The starting design is a nanobody that lies against a mostly helical face of the DNA-binding protein HU from Furfurilactobacillus siliginis.

Target sequence: MENKTTKKELVKQVATTTKVSQATTASIVNALLEQIGDELAAGRTVEIRRFGTFSAYTNKKRIVNNINGEQVTVPEHQLAKYRCGSGVREKLNK

Starting nanobody: QVQLQESGGGLVQSGGSLRLSCAASRNIDSLFSMGWYRQAPGNQRELVASIYSDGNTLYVDSVKGRFTISRDIAENTVYLQMNSLNPEDTAVYYCKGSEISNGELYRYWGKGTQVTVSS

The two are predicted to dock like this:
Amino acid sequence: MENKTTKKELVKQVATTTKVSQATTASIVNALLEQIGDELAAGRTVEIRRFGTFSAYTNKKRIVNNINGEQVTVPEHQLAKYRCGSGVREKLNK
Amino acid sequence: QVQLQESGGGLVQSGGSLRLSCAASRNIDSLFSMGWYRQAPGNQRELVASIYSDGNTLYVDSVKGRFTISRDIAENTVYLQMNSLNPEDTAVYYCKGSEISNGELYRYWGKGTQVTVSS
């Protein structure tokens, strides 16, 4: 059913591995994620060498048909994407 | 908990200037960041500028060189100086604060202040 790992579970594992408290680890992780979000919102690319690159792009306004066949406007909006780096690619293919 | 109150919005001619203020109910020195977002009718709320606890700043490209974010820690206030305004800057401007405390992230928003730039 749910084949995912949450931020909370990642924090717990990282805290254990690094021998740093979960509270401190969570604070650092939250700060990093908030900063990444801010950089993307400012239109910048976030590169973490070998891990990958995060970037934002604009999805243009579209007119689509809904489930009832009615035309609906999807307004212009921004999305983010991740492009995997060599280090992650190696893990996925070995 | 932090309460944020914006002021300084209004109607201004194209090419003009405005200074927005955001007063916080407690010490802004302890917050991870404060910043300004804006929302024009029919658009998503978008980042304008952020200032971090170390004084570093971040701007969206469309306002770079025209807008300046600053803070006065003694007054618990963050400012947005807006120069060379154009009609595309018309929006409701919201103050935002972010706090990280005991491993938890808290976000605070003001009620917004209207900025209208006429041609």

Numbering is sequential along each chain rather than by an antibody scheme. All structures and effects here are computed predictions, and real binding may differ.

The binder's CDR3 covers target S27, N30, A31 and E34, with K96, S98 and R107 converging on that glutamate. F32 in CDR1 rests alongside, while CDR2 and framework residues cover the target from Q35 to R44.

The first variant makes L58H, S98R and R107S. Binder L58 packs against target D38, E39, A42 and R44, while S98 hydrogen-bonds to E34 and R107 forms a salt bridge with it. Predicted affinity is far lower, with no reliable placement on the target. Disturbing both ends of the interface may be too much.

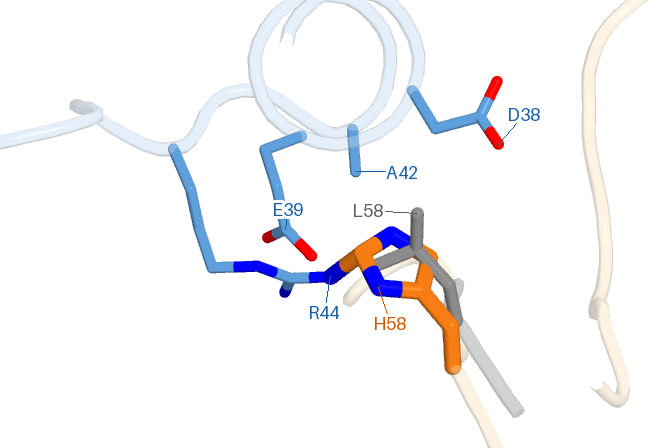
L58H beside target D38, E39, A42 and R44, with the old side chain gray, the new one orange and target residues blue. These views use one predicted model apiece and draw its polar contacts as dashes; a bond that most other predictions lack is treated as absent in the text.

Next come L58V, N102T and L105R. Besides L58, these replace N102, which grazes target S27, and L105, which packs on N30 and E34. The variant is predicted to bind much more weakly and finds no dependable pose. Valine may be too short to replace leucine's packing.

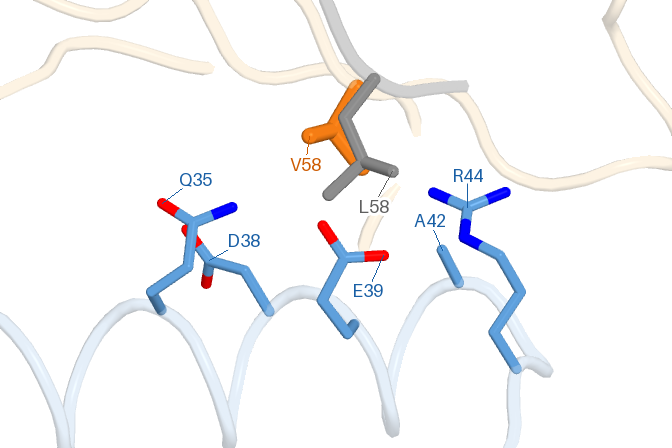
L58V near target Q35, D38, E39, A42 and R44.

L58K, I100K and L105V change the same two leucines along with I100, which lies against target S27, N30 and A31. The variant comes out far behind in the prediction, its position uncertain. Lysines might seem suited to this acidic face, but here they replace hydrophobic packing, and burying a charge is costly.

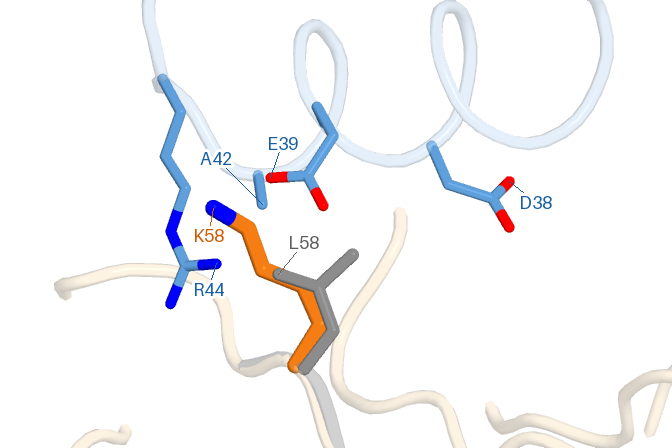
L58K, overlaid on the earlier pose, with target D38, E39, A42 and R44.

K96N and G103L alter CDR3, where K96 salt-bridges to target E34 and the G103 backbone hydrogen-bonds to S27 and N30. The pair is predicted to diminish binding sharply, leaving no trustworthy pose. Asparagine gives up the charge pairing, and leucine may crowd a close backbone approach.

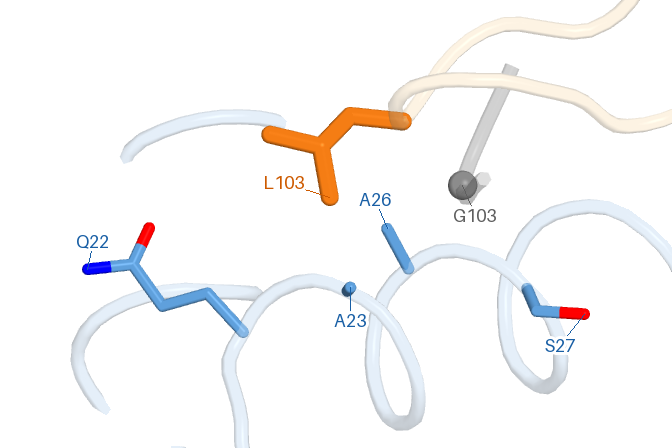
G103L near target Q22, A23, A26 and S27.

With the starting design still the running best, F32Y and S98T follow. F32 packs on target A31 and E34, and S98 hydrogen-bonds to E34. This variant is predicted to bind more tightly and becomes the running best. Y32 keeps the ring's packing and adds a hydrogen bond to Q35, while T98 keeps its bond and also packs on E34. G103 gains a backbone-to-backbone hydrogen bond with target A23. Both mutations extend a side chain without sacrificing its contacts, and either could explain the gain.

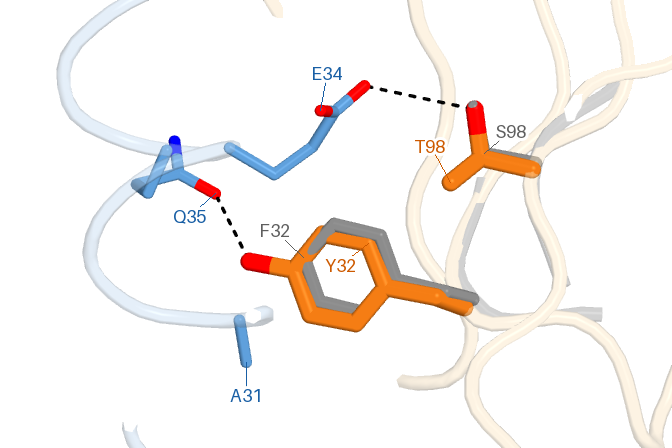
F32Y and S98T with target A31, E34 and Q35.

L58I, I100Q and E104Y replace two packing residues and E104, which only brushes target N30. Predicted affinity is much lower. I58 scarcely reaches its patch, Y104 remains peripheral, and Q100 trades some packing for hydrogen bonds to N30 and the S27 backbone. G103 loses its bonds to A23 and S27, suggesting that the new polar contacts do not make up for a poorer fit.

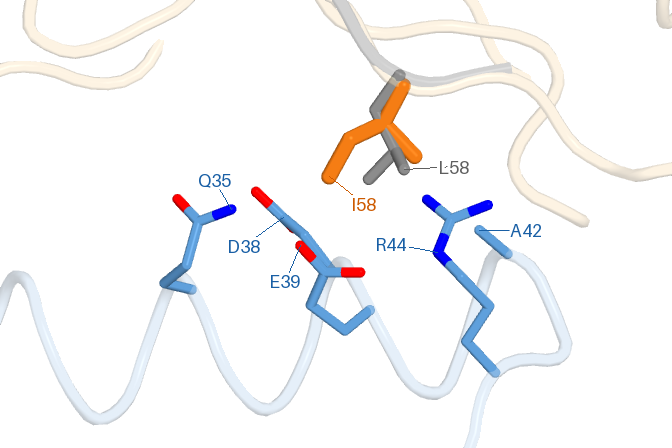
L58I near target Q35, D38, E39, A42 and R44.

K96H, T98Q and G103T change two partners of target E34 and the glycine bonded to A23, S27 and N30. The variant falls far behind in the prediction and cannot be placed with confidence. Histidine is mostly uncharged, and threonine may obstruct the loop's approach.

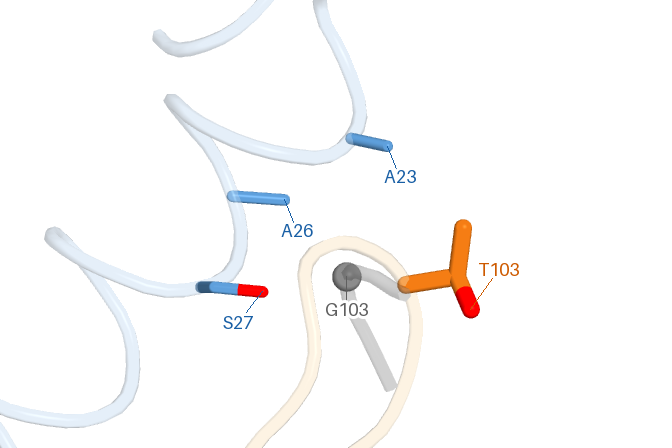
G103T, overlaid on the earlier pose, with target A23, A26 and S27.

E104G and R107Y remove a marginal contact with target N30 and a salt bridge to E34. Predicted affinity is about the same, and the running best stays. G104 is still peripheral, while Y107 both hydrogen-bonds to E34 and packs on it, apparently a fair exchange for the charge.

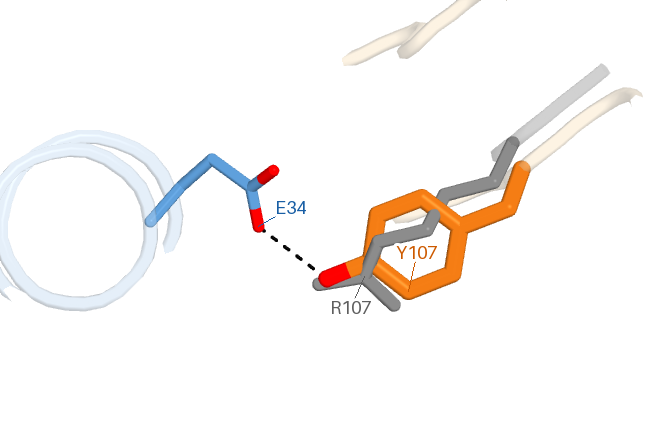
R107Y beside target E34.

In S50Q, N102A and R107P, the serine skims target D38, the asparagine skims A23 and S27, and the arginine pairs with E34. The variant is predicted to bind more weakly. Q50 gains a hydrogen bond to D38 and A102 stays marginal, but P107 makes no lasting contact and G103 loses A23. Unlike tyrosine, proline offers E34 nothing, which may explain the difference.

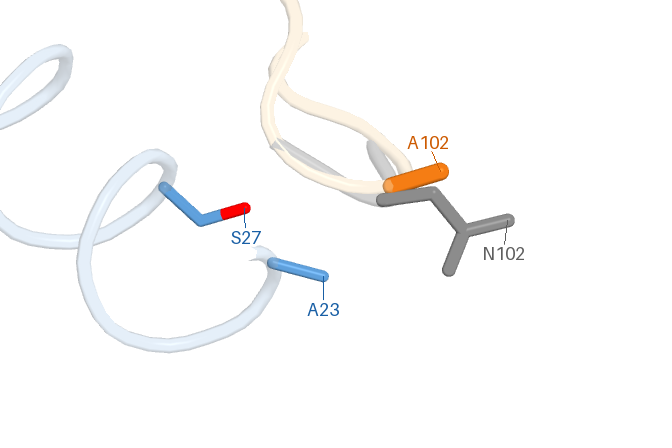
N102A near target A23 and S27.

S50Y, L58Q and L105Y touch the light contact with target D38, the packing around A42, and a leucine that now only grazes N30 and E34. Predicted affinity is far lower, with no credible pose. The added rings may not fit, and glutamine makes position 58 polar.

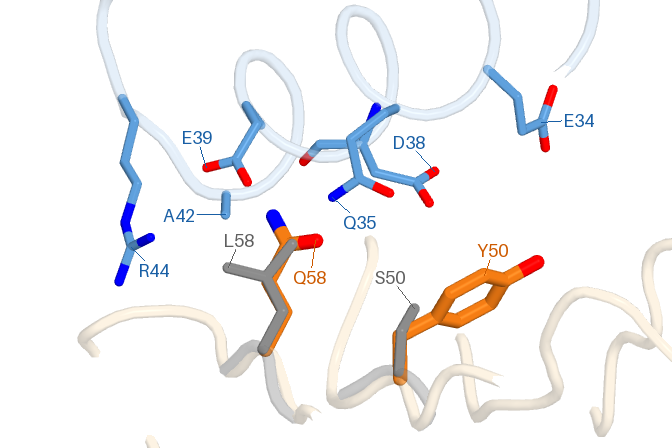
L58Q and S50Y, overlaid on the earlier pose, with target E34, Q35, D38, E39, A42 and R44.

Y52S, T98R and I100H include Y52, which packs on target Q35 and hydrogen-bonds to D38. T98 holds E34, and I100 covers S27, N30 and A31. Together they are predicted to diminish binding greatly, and the pose is unresolved. Serine probably lacks tyrosine's reach, while arginine may crowd the site despite its complementary charge.

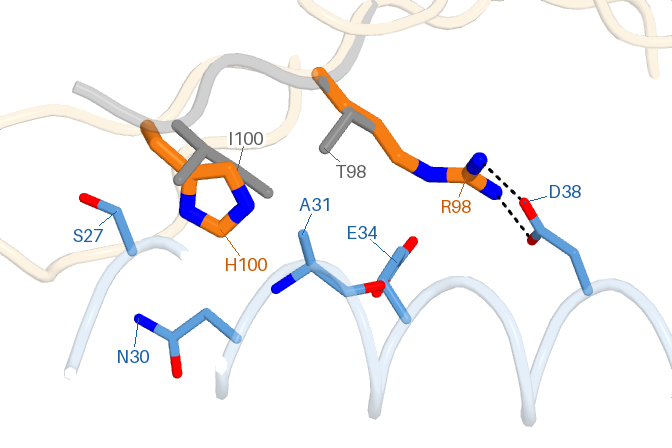
I100H and T98R with target S27, N30, A31, E34 and D38.

Y32N and L105T replace the ring contacting target A31, E34 and Q35 and the leucine skimming N30 and E34. The variant comes out far behind in the prediction. T105 hydrogen-bonds to N30, but N32 has no stable contact and G103 loses A23. The missing ring is a likely cause.

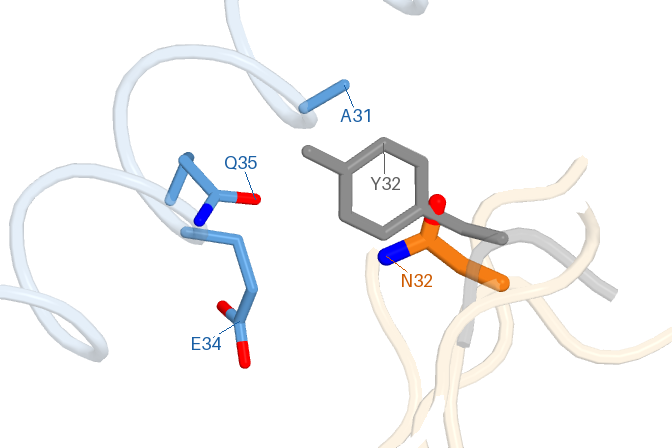
Y32N near target A31, E34 and Q35.

Y52N, S101N and E104V change the tyrosine on target Q35 and D38 and two residues that brush S27 and N30, respectively. Binding is predicted to be much weaker. Neither asparagine holds a contact, V104 stays marginal, and G103 loses A23. Y32 gains a bond to the A31 backbone, but this seemingly cannot offset the loss of Y52.

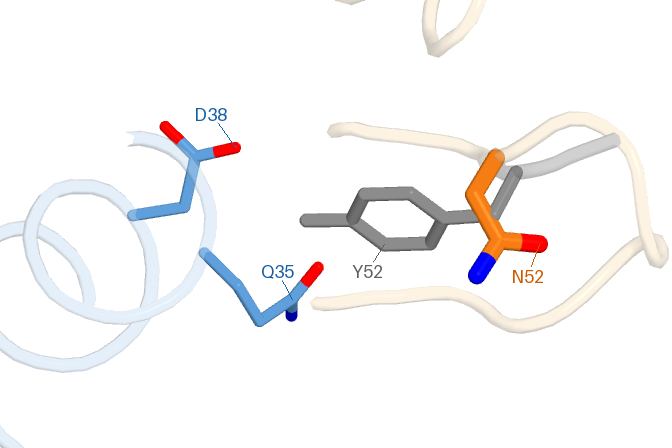
Y52N near target Q35 and D38.

Y32E, E104S and R107Q replace the CDR1 ring, the light touch on target N30 and the arginine paired with E34. Predicted affinity is much lower, and no convincing pose emerges. Adding a negative charge near E34 while removing a positive one plausibly creates repulsion.

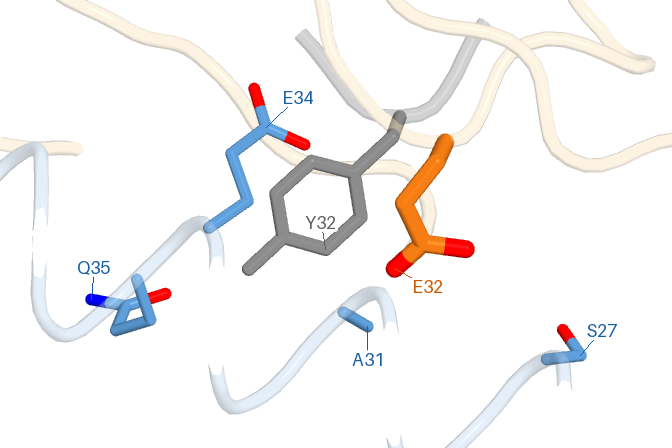
Y32E near target S27, A31, E34 and Q35.

D54N, T98V and R107Y involve an aspartate without a stable target contact and two partners of E34, the hydrogen-bonding threonine and salt-bridging arginine. The combination is predicted to boost binding and becomes the running best. V98 keeps only the packing on E34, Y107 packs and hydrogen-bonds there, and N54 stays out of contact. Since R107Y appeared earlier in a neutral variant, valine's hydrophobicity or the removal of a negative charge near an acidic face may matter, though the contacts do not settle it.

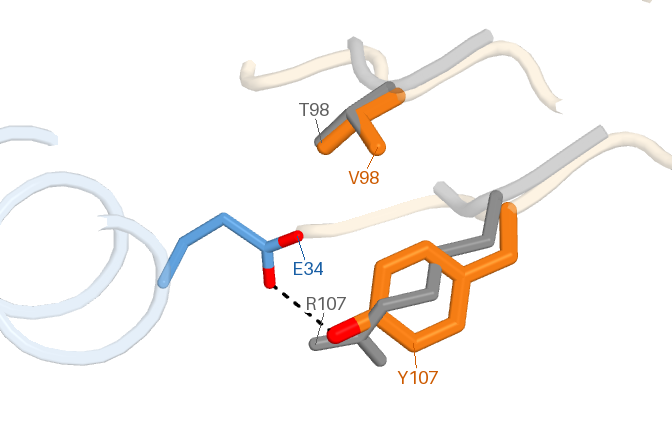
R107Y and T98V beside target E34.

S50T, Y52Q and L105A change the serine grazing target D38, the tyrosine on Q35 and D38, and the leucine now packing on N30. The variant is predicted to bind far more weakly. T50 and A105 keep similar contacts, but Q52 only hydrogen-bonds to Q35, and G103 loses A23. The loss of the ring's packing and its reach to D38 is the likeliest reason.

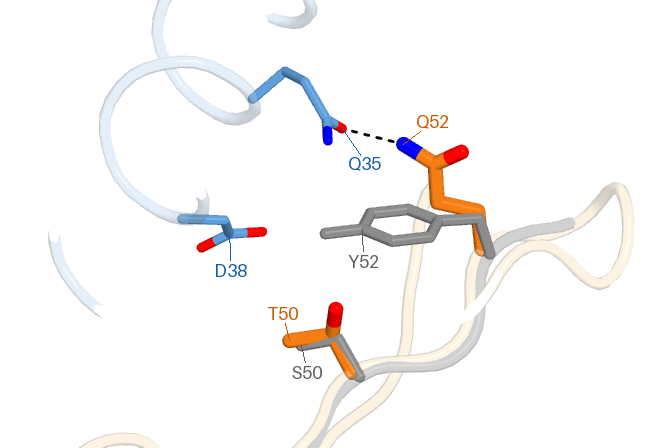
Y52Q and S50T with target Q35 and D38.

The overall best carries F32Y, D54N, S98V and R107Y. It comes out far ahead of the start in the prediction, with moderate confidence in its interface.

Final nanobody: QVQLQESGGGLVQSGGSLRLSCAASRNIDSLYSMGWYRQAPGNQRELVASIYSNGNTLYVDSVKGRFTISRDIAENTVYLQMNSLNPEDTAVYYCKGVEISNGELYYYWGKGTQVTVSS

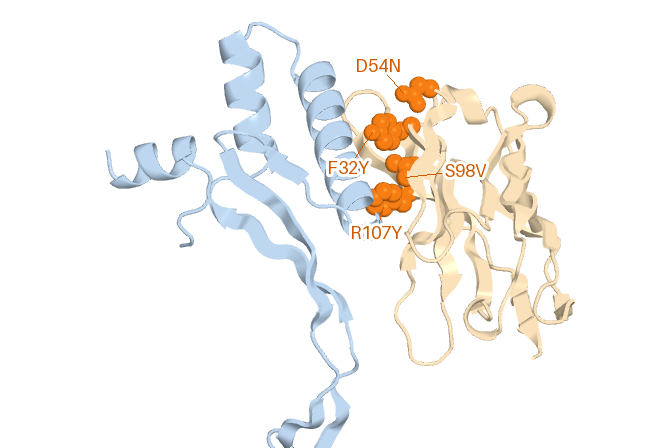
The final complex, with the target pale blue, the binder pale orange and side chains that differ from the start as orange spheres.

The predictions favor surrounding target E34 with both charge and packing: lysine at binder position 96, a small branched side chain at 98, and tyrosine at 107, where arginine also serves. They favor tyrosines at 32 and 52, whose rings lie on the helix while their hydroxyls reach Q35 and D38. Leucine at 58 suits the patch around A42, isoleucine at 100 covers S27 to A31, and glycine at 103 lets the backbone bond to the target. Framework L47 and CDR3 L105 add packing on A41 and A42 and on N30, respectively.

The predictions disfavor trading these rings and hydrophobic side chains for polar or charged ones, enlarging G103, or placing an acid near E34. Even close relatives of leucine at 58 appear only in variants with much lower predicted affinity. Because every variant combines mutations, these preferences for individual positions remain inferences.